# Nanobody design against an Imm33-like domain-containing protein

The target is an Imm33-like domain-containing protein from Streptomyces.

Target sequence: MIDRQRKLCLRVKASYLSVGNVEKIGVSKGVLEDPQWPIHGVRVKPERGTCGWYIWTGKHDPDDPDFFAPVHAKHLFEVRPDICDYLGMSPGWRFLIAPNHEDIWFDQDALKSDH

Starting nanobody, numbered sequentially along the chain: QVQLQESGGGLVQAGGSLRLSCAASGGNSRLELMAWFRQAPGKAREFAAGIDLFYGSTDYEDSVKGRFTISRDNAKNTMYLQMNSLKPEDTAVYYCAAKSFSLGGSIRDESKYKYWGKGTQVTVSS

Predicted structure:
């Protein structure tokens, strides 16, 4: 897991920042199951008790306060090891993945406040 | 840095039409949300219309619904606001705004937008 994360970071020229097992990740419904494609991810600046990652599938409903739910990183690593390769990228990094599609980029807006 | 440039404002008689354009340039921006806000003289800036660039969904403030249409031309990296049946009350500076992603809150929330144009004046005479 960590070796694959570091290899991905080298491939896209991202700094590596680990995600601790007890740190929380915001996930939408379906991320822990068979997801709708595409799967989106963004790492914002970490806040208390968070690693900064938000991961979702499907159209985001901005009026739903429960769209993201906290999940301990260890649980996500166990259930979705395919997503975990991306989670070593430092704050500012984003991904969009689907079958036969991978898009990874840096987004300066992720380092700003007020998302 | 993403830069937004509005155009297409002007003076028009009530009942007329205008088409505003917002050209996005600079960097390799991946904008997710774009919107038009407007500020009438002596009033706070307010939402007029918005579009989700990935899913294509739109939202309109009630007073413009049915008269204004927001759209995007992906080939030209440009967003448009078609304004029909214009009224004197539509007189305002119209601002293009954009954001690369959102983790919550309304598309109408001005504070969520990170990039702003300088604005274009629309004046509707009676």
């Amino acid at each position: 897991m960590i070796d694959r994360q570091r290899k991905l970071c080298l491939r896209v020229k991202a700094s590596y920042l680990s995600v601790g097992n007890v740190e929380k990740i915001g996930v939408s419904k379906g991320v822990l199951e068979d997801p709708q494609w595409p799967i989106h991810g963004v790492r914002v600046k970490p806040e208390r008790g968070t690693c900064g990652w938000y991961i979702w599938t499907g159209k985001h409903d901005p009026d739903d306060p429960d769209f993201f739910a906290p999940v301990h990183a260890k649980h996500l690593f166990e259930v979705r090891p395919d997503i975990c390769d991306y989670l070593g990228m430092s704050p500012g990094w984003r991904f969009l993945i689907a079958p036969n599609h991978e898009d990874i980029w840096f987004d300066q807006d992720a380092l700003k406040s007020d998302h | 840095q993403v830069q937004l440039q509005e155009s297409g404002g002007g003076l028009v008689q009530a009942g007329g039409s205008l088409r505003l354009s917002c050209a996005a340039s600079g960097g390799n921006s991946r904008l997710e949300l774009m919107a038009w806000f407007r500020q009438a003289p002596g009033k706070a800036r307010e939402f007029a219309a918005g579009i989700d660039l990935f899913y294509g969904s739109t939202d309109y403030e009630d007073s413009v619904k049915g008269r204004f249409t927001i759209s995007r031309d992906n080939a030209k990296n440009t967003m448009y606001l078609q304004m029909n049946s214009l009224k004197p009350e539509d007189t305002a500076v119209y601002y293009c705004a954009a954001k690369s992603f959102s983790l919550g809150g309304s598309i109408r929330d001005e504070s969520k937008y990170k990039y702003w144009g300088k604005g274009t004046q629309v004046t509707v005479s009676s």

All structures and outcomes here are computed predictions, and none is an experimental measurement.

## R to I at position 30, S to R at position 57

Predicted binding of the I30/R57 variant is severely impaired. In the starting design, which serves as the reference, R30 of CDR1 forms a salt bridge with target D103 and rests against W105, while S57 of CDR2 hydrogen-bonds to target K59. Isoleucine cannot keep the bridge, and arginine may repel the lysine, but the variant has no reliable placement to confirm either effect.

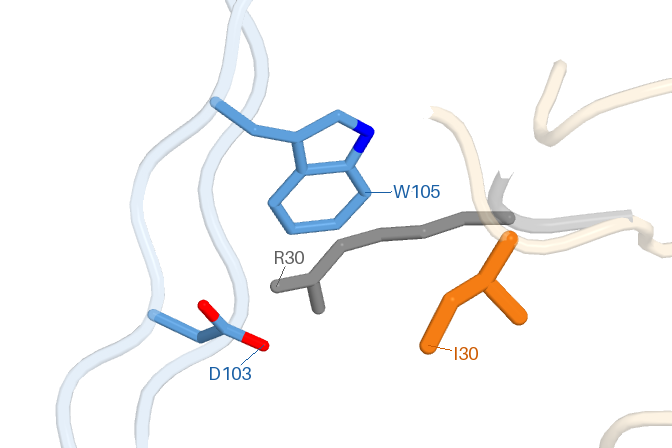
R to I at position 30, overlaid on the reference pose, with the old side chain gray, the new orange, and target D103 and W105 blue. The close-ups each come from a single predicted structure, whose polar contacts are dashed; only those that persist from model to model count as bonds in the text.

## S to Q at position 100, S to E at position 102

The Q100/E102 variant is predicted to bind far more loosely than the reference. In CDR3, S100 hydrogen-bonds to target D107, D109 and, through its backbone, R94, while S102 only grazes the target. The variant cannot be placed with confidence. Glutamine may be too long, and glutamate may clash with nearby negative charge.

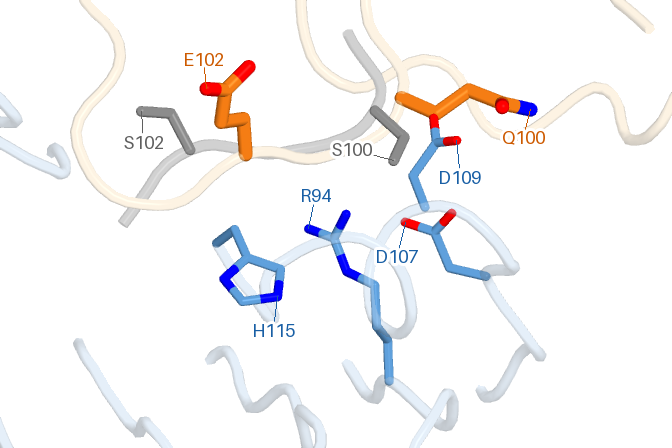
S to Q at position 100 and S to E at position 102, with target R94, D107, D109 and H115.

## F to M at position 101, K to Y at position 112

Introducing M101 and Y112 sharply decreases predicted affinity. Binder F101 lies against target V42, V44, R94, D107, D109, A110 and H115, whereas binder K112 is peripheral. No dependable pose emerges, but losing the broadly engaged ring seems the likelier cause.

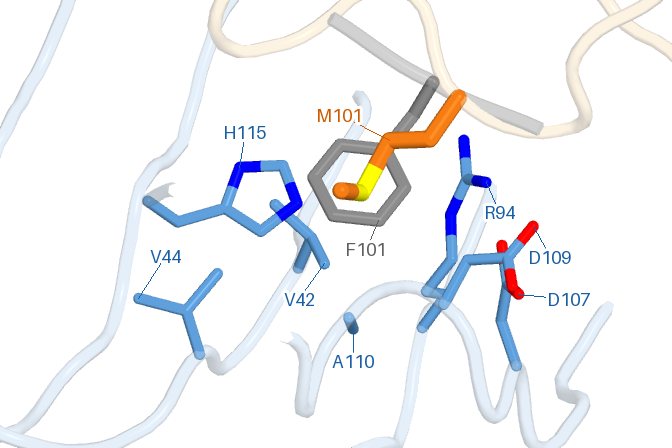
F to M at position 101, with target V42, V44, R94 and A110.

## S to T at position 100, K to R at position 114

Per the model, T100 with R114 greatly enhances recognition of the target. T100 keeps serine's hydrogen bonds and shifts its packing from target D109 to D107. Like the lysine, R114 touches target D109 and bonds to the S113 backbone. It loses a bond to the target D114 backbone but adds a salt bridge with D109 and packing against K112.

Binder S106 and I107 also gain hydrogen bonds to target D63. A retained hydroxyl and a broad guanidinium group plausibly suit this acidic patch, though their contributions cannot be separated. This variant becomes the reference.

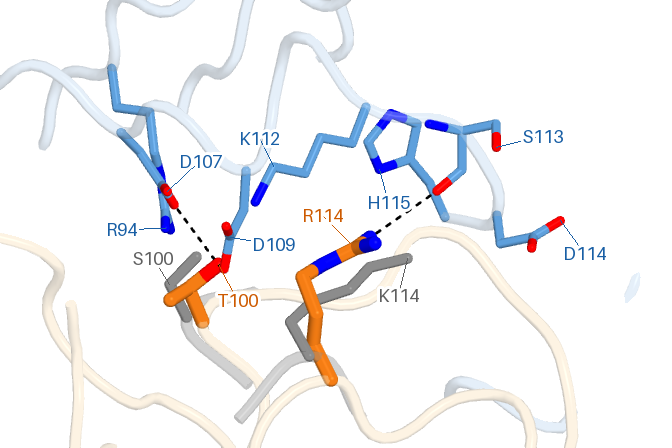
S to T at position 100 and K to R at position 114, with target R94, D107, D109 and K112.

## S to G at position 29, Y to W at position 55

According to the prediction, G29 and W55 make the binder much worse at holding the target. Binder Y55 hydrogen-bonds to target H40 and the G58 backbone. Tryptophan preserves packing against target H40, G58 and K59 but makes neither bond, suggesting that the hydroxyl matters. G29 gives up only marginal contacts. Elsewhere, the salt bridge between binder E32 and target R94 disappears.

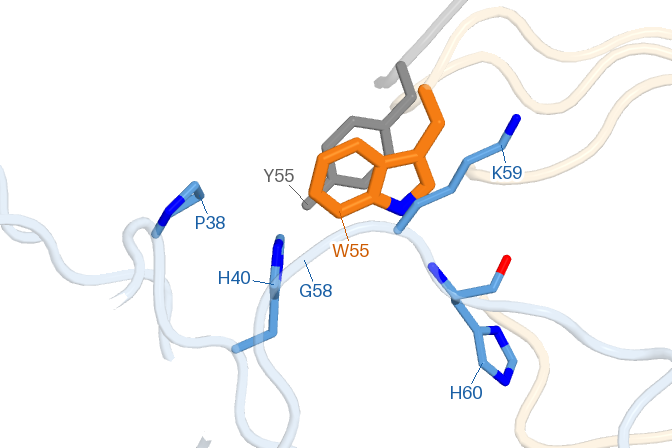
Y to W at position 55, with target H40, G58 and K59.

## S to T at position 102, G to K at position 104

With T102 and K104 installed, the nanobody is expected to be a superior binder. T102 keeps its backbone hydrogen bond to target H60 and adds packing against P62, plausibly through its extra methyl group. K104 makes the same backbone bond to target H115 as glycine, with no evident role for its side chain.

Binder L103 gains a backbone bond to target H60, although the bonds to target D63 and the salt bridge from binder R114 are lost. Both replacements enter the reference.

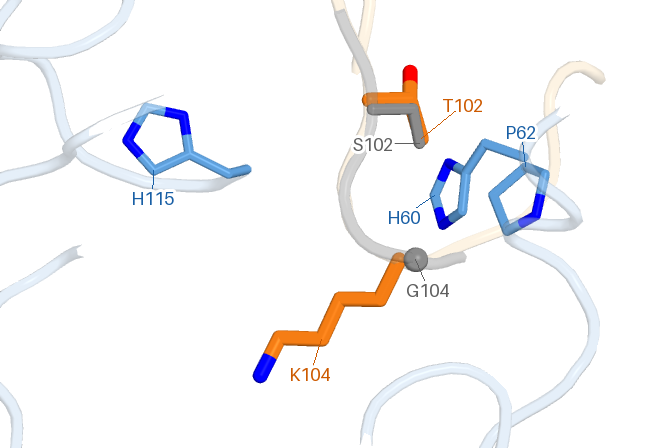
S to T at position 102 and G to K at position 104, with target H60, P62 and H115.

## T to S at position 102, R to K at position 114

In modelled binding, the S102/K114 variant is impaired. The hydrogen bonds survive, but S102 no longer rests against target P62, and K114 loses arginine's packing against target D109 and K112. Keeping the hydroxyl and the charge appears insufficient when contact surface shrinks.

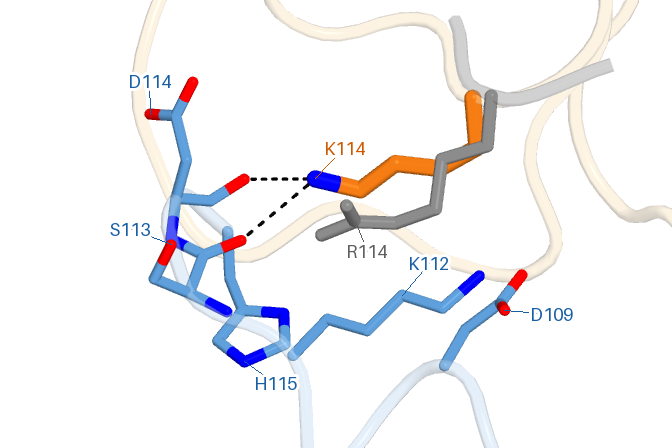
R to K at position 114, with target D109, K112, S113 and D114.

## K to L at position 104, R to K at position 114

The L104/K114 variant is computed to bind much more loosely than the reference. L104 retains the backbone bond to target H115 and adds contact with P65, while K114 again loses packing against target D109 and K112. The new hydrophobic contact evidently does not compensate, and removing a positive charge at binder position 104 may also hurt.

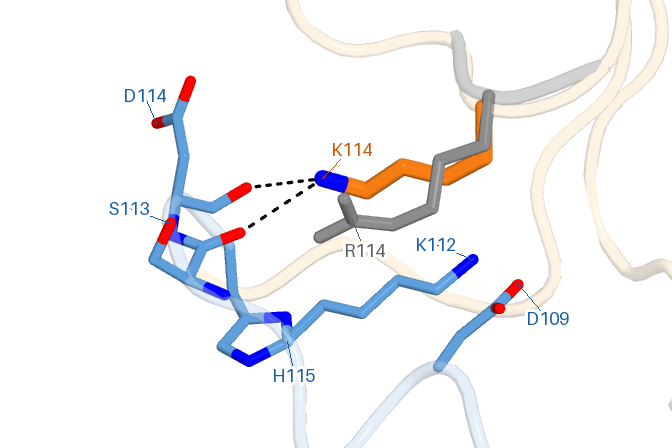
R to K at position 114, with target D109, K112 and H115.

## F to L at position 101, R to S at position 114

Introducing L101 and S114 greatly lowers computed affinity. Leucine retains much of the ring's packing but loses target V44 and D107. S114 offers a hydrogen bond to target D109 in place of arginine's packing and its bonds to the target backbone. Both side chains may be too small for their sites, despite new contacts from binder T100 and L103.

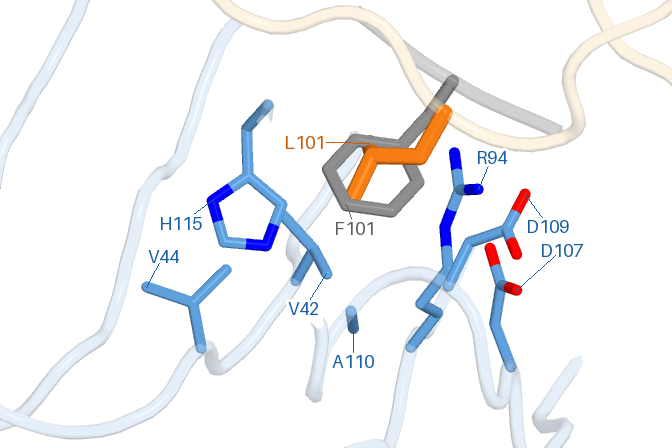
F to L at position 101, with target V42, V44, R94 and D107.

## K to G at position 104, R to K at position 114

The model indicates that G104 with K114 strongly impairs recognition. G104 loses the backbone bond to target H115. K114 lies against target K112, bringing like charges together without arginine's hydrogen bonds. Binder T100, F101 and T102 each lose some packing, suggesting a wider loosening of CDR3. Glycine makes the H115 bond in an earlier reference containing R114, so its loss seems to depend on context.

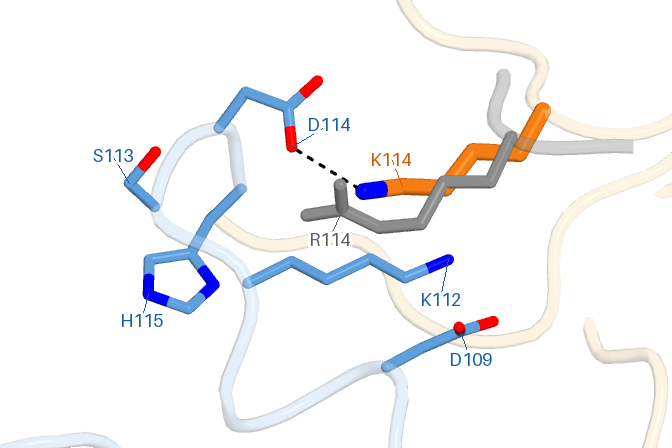
R to K at position 114, with target K112, S113 and D114.

## R to I at position 114, Y to M at position 115

By prediction, I114 and M115 leave the binder far worse at holding the target. I114 still touches target D109, but its side chain cannot bond to the S113 and D114 backbone. Binder Y115 both packs against and hydrogen-bonds to target D109, which methionine scarcely reaches. Nonpolar side chains seem poorly matched to this polar stretch.

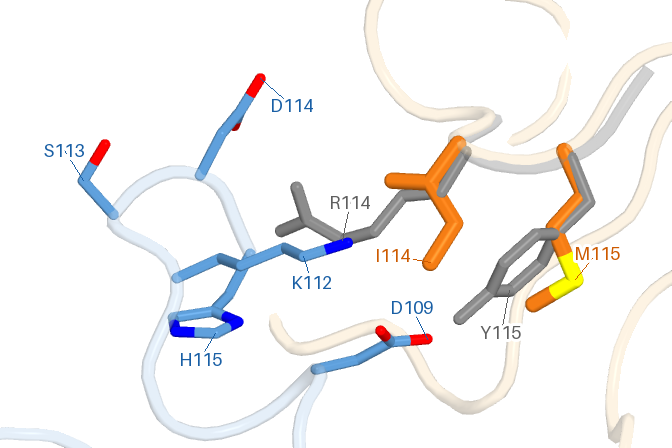
R to I at position 114 and Y to M at position 115, with target D109, S113 and D114.

## R to K at position 30, S to A at position 106

With K30 and A106 in place, the nanobody is predicted to be an inferior binder. K30 preserves the salt bridge to target D103 and the contact with W105. A106 gains a backbone bond to target D63, which serine only brushes.

These local contacts do not explain the decline, but losses elsewhere may: binder E32 loses its bridge to target R94, binder F54 its packing against L96, and binder L103 its bond to H60.

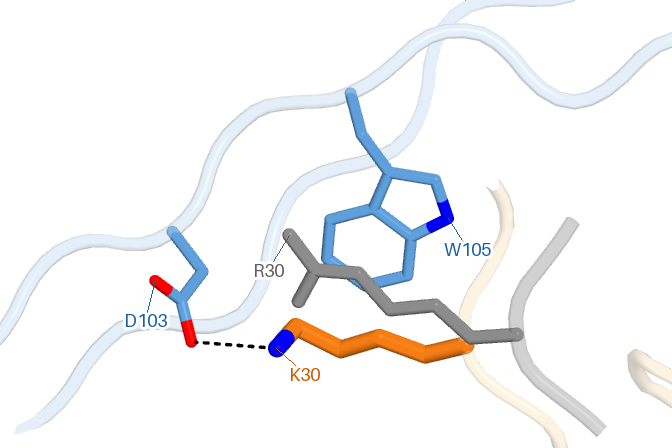
R to K at position 30, with target D103 and W105.

## G to F at position 105, Y to H at position 115

Computed binding of the F105/H115 variant is heavily impaired. Binder G105 makes a backbone bond with target P62, whereas phenylalanine bonds to the target H115 backbone and leans against D114 and H115. The added bulk may redirect the loop. The binder's new histidine keeps tyrosine's hydrogen bond to target D109 but loses the accompanying packing.

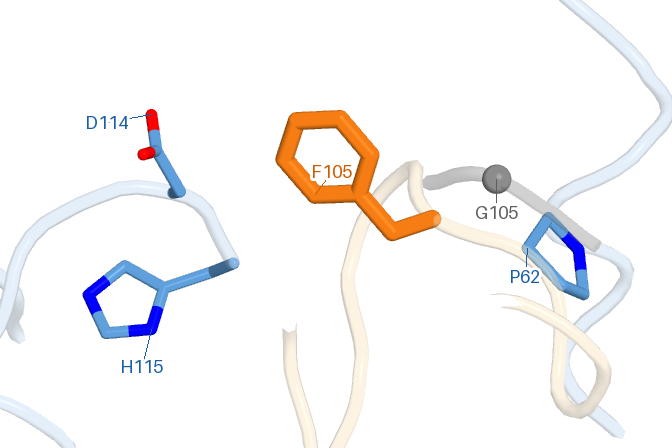
G to F at position 105, with target P62, D114 and H115.

## Y to F at position 55, T to S at position 102

The F55/S102 variant is modelled as a far looser binder than the reference. Without the hydroxyl, F55 loses the bonds to target H40 and G58, along with packing against H40. S102 gives up target P62, and binder F54 parts from target L96. Since S102 also appears in a milder decline, the missing hydroxyl is the stronger suspect, though it is not tested alone.

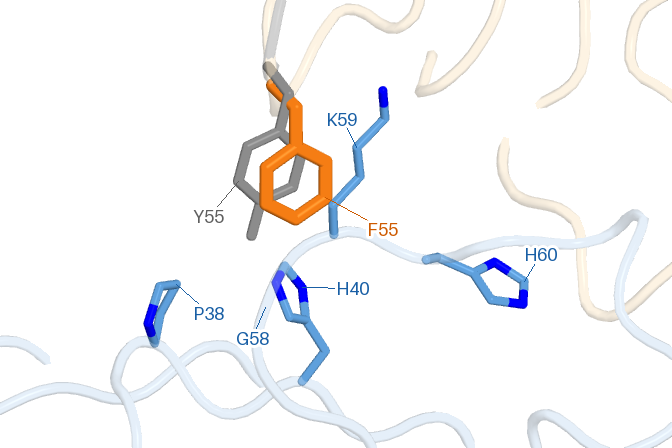
Y to F at position 55, with target H40, G58 and K59.

## F to R at position 54, Y to E at position 55

Introducing R54 and E55 steeply reduces predicted affinity. Binder F54 covers hydrophobic target P38 and L96, while arginine merely skims W56 and H60. E55 touches target K59 and bonds to the H60 backbone, abandoning H40 and G58. Charged side chains appear to be poor substitutes for this aromatic pair in CDR2.

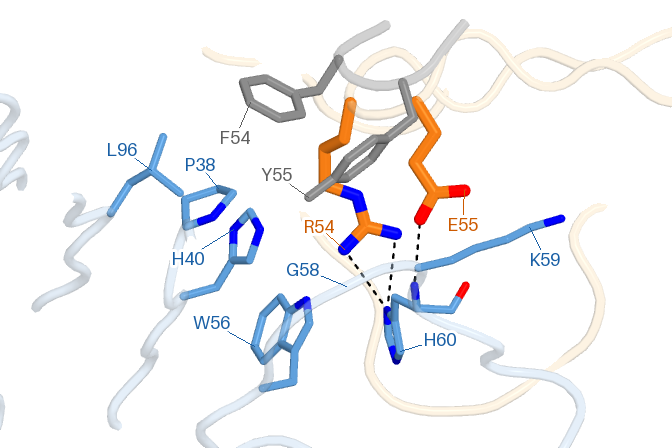
F to R at position 54 and Y to E at position 55, with target P38, H40, K59 and L96.

## S to V at position 29, E to D at position 32

Per the model, V29 with D32 probably enhances recognition. V29, like serine, hardly meets the target. The shorter D32 keeps the salt bridge to target R94, although it sits near the like-charged D107.

Binder F101 gains target W56 and H60 while leaving V44 and A110. Binder T100 gains packing against target D109 but loses its backbone bond to R94. The benefit may come from this resettling of CDR3, as the replaced residues' own contacts do not explain it. This variant becomes the reference.

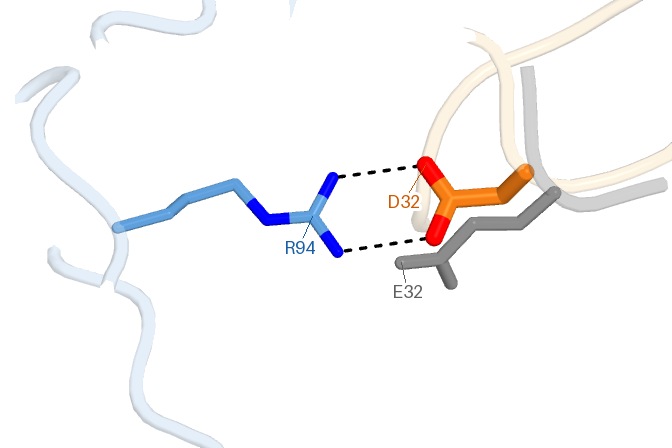
E to D at position 32, with target R94.

## Y to E at position 55, R to S at position 114

According to the prediction, E55 and S114 make the binder much worse at holding the target. E55 again trades target H40 and G58 for a bond to the H60 backbone. In this reference, R114 forms salt bridges with target D109 and D114, which short, neutral serine cannot supply. The variant probably weakens two separate anchors.

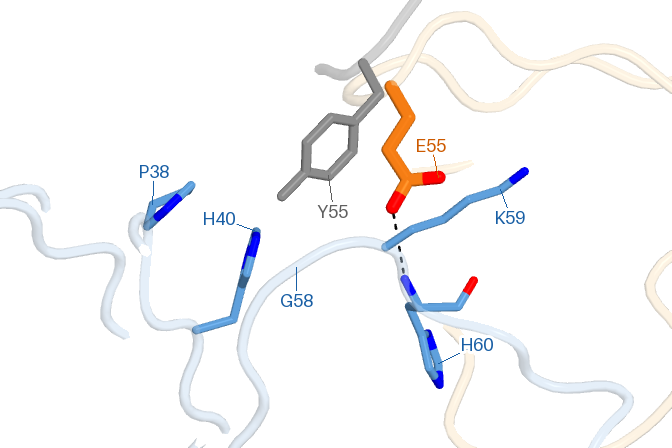
Y to E at position 55, with target H40, G58, K59 and H60.

## R to H at position 30, Y to H at position 55

With H30 and H55 installed, the nanobody is expected to be a markedly inferior binder. H30 still touches target W105, but the salt bridge to D103 becomes a hydrogen bond. H55 bonds to the target backbone at G58 and K59 yet loses H40, and binder S57 loses its bond to K59. Histidine, shorter and mostly neutral, may lack the reach and charge these sites favor.

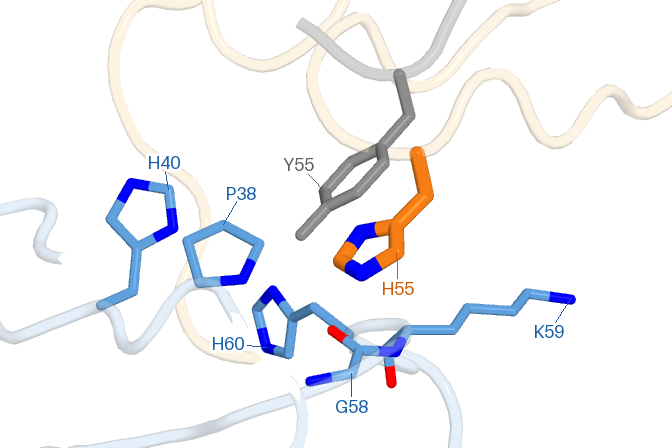
Y to H at position 55, with target H40, G58 and K59.

## The resulting design and what the target favors

The best design, predicted to bind far better than the start, carries V29, D32, T100, T102, K104 and R114.

Final sequence: QVQLQESGGGLVQAGGSLRLSCAASGGNVRLDLMAWFRQAPGKAREFAAGIDLFYGSTDYEDSVKGRFTISRDNAKNTMYLQMNSLKPEDTAVYYCAAKTFTLKGSIRDESKYRYWGKGTQVTVSS

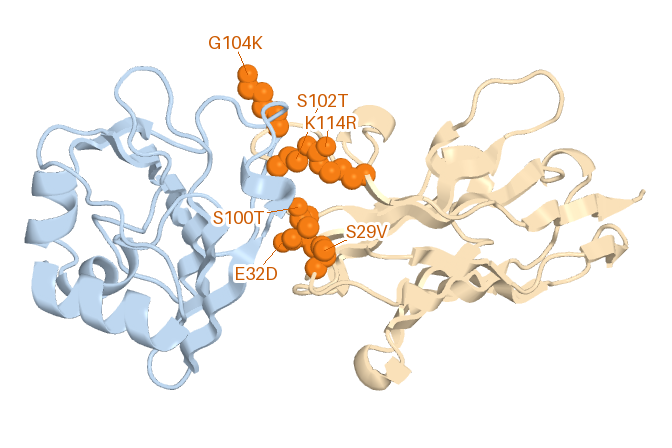
The whole final complex, with the target pale blue, the binder pale orange and side chains that differ from the start as orange spheres.

Because the replacements come in pairs, preferences at single positions are inferences. In CDR1, the predictions favor complementary charges: R30 against target D103 and W105, and D32 against target R94. In CDR2, they favor hydrophobic F54 over target P38 and L96, and Y55, whose ring and hydroxyl together engage target H40 and G58.

In CDR3, they favor the small hydroxyl-bearing T100 beside target D107 and D109, aromatic F101 against target V42, W56, H60 and F68, and the T102/K104 pair. L103, never varied, adds packing against target Y54, F68 and H115. Binder R114 and Y115 combine packing with polar bonds around target D109.

The predictions disfavor variants that replace binder Y55, remove the ring at 54 or 101, add bulk at 105, or exchange arginine at 30 or 114, even for lysine.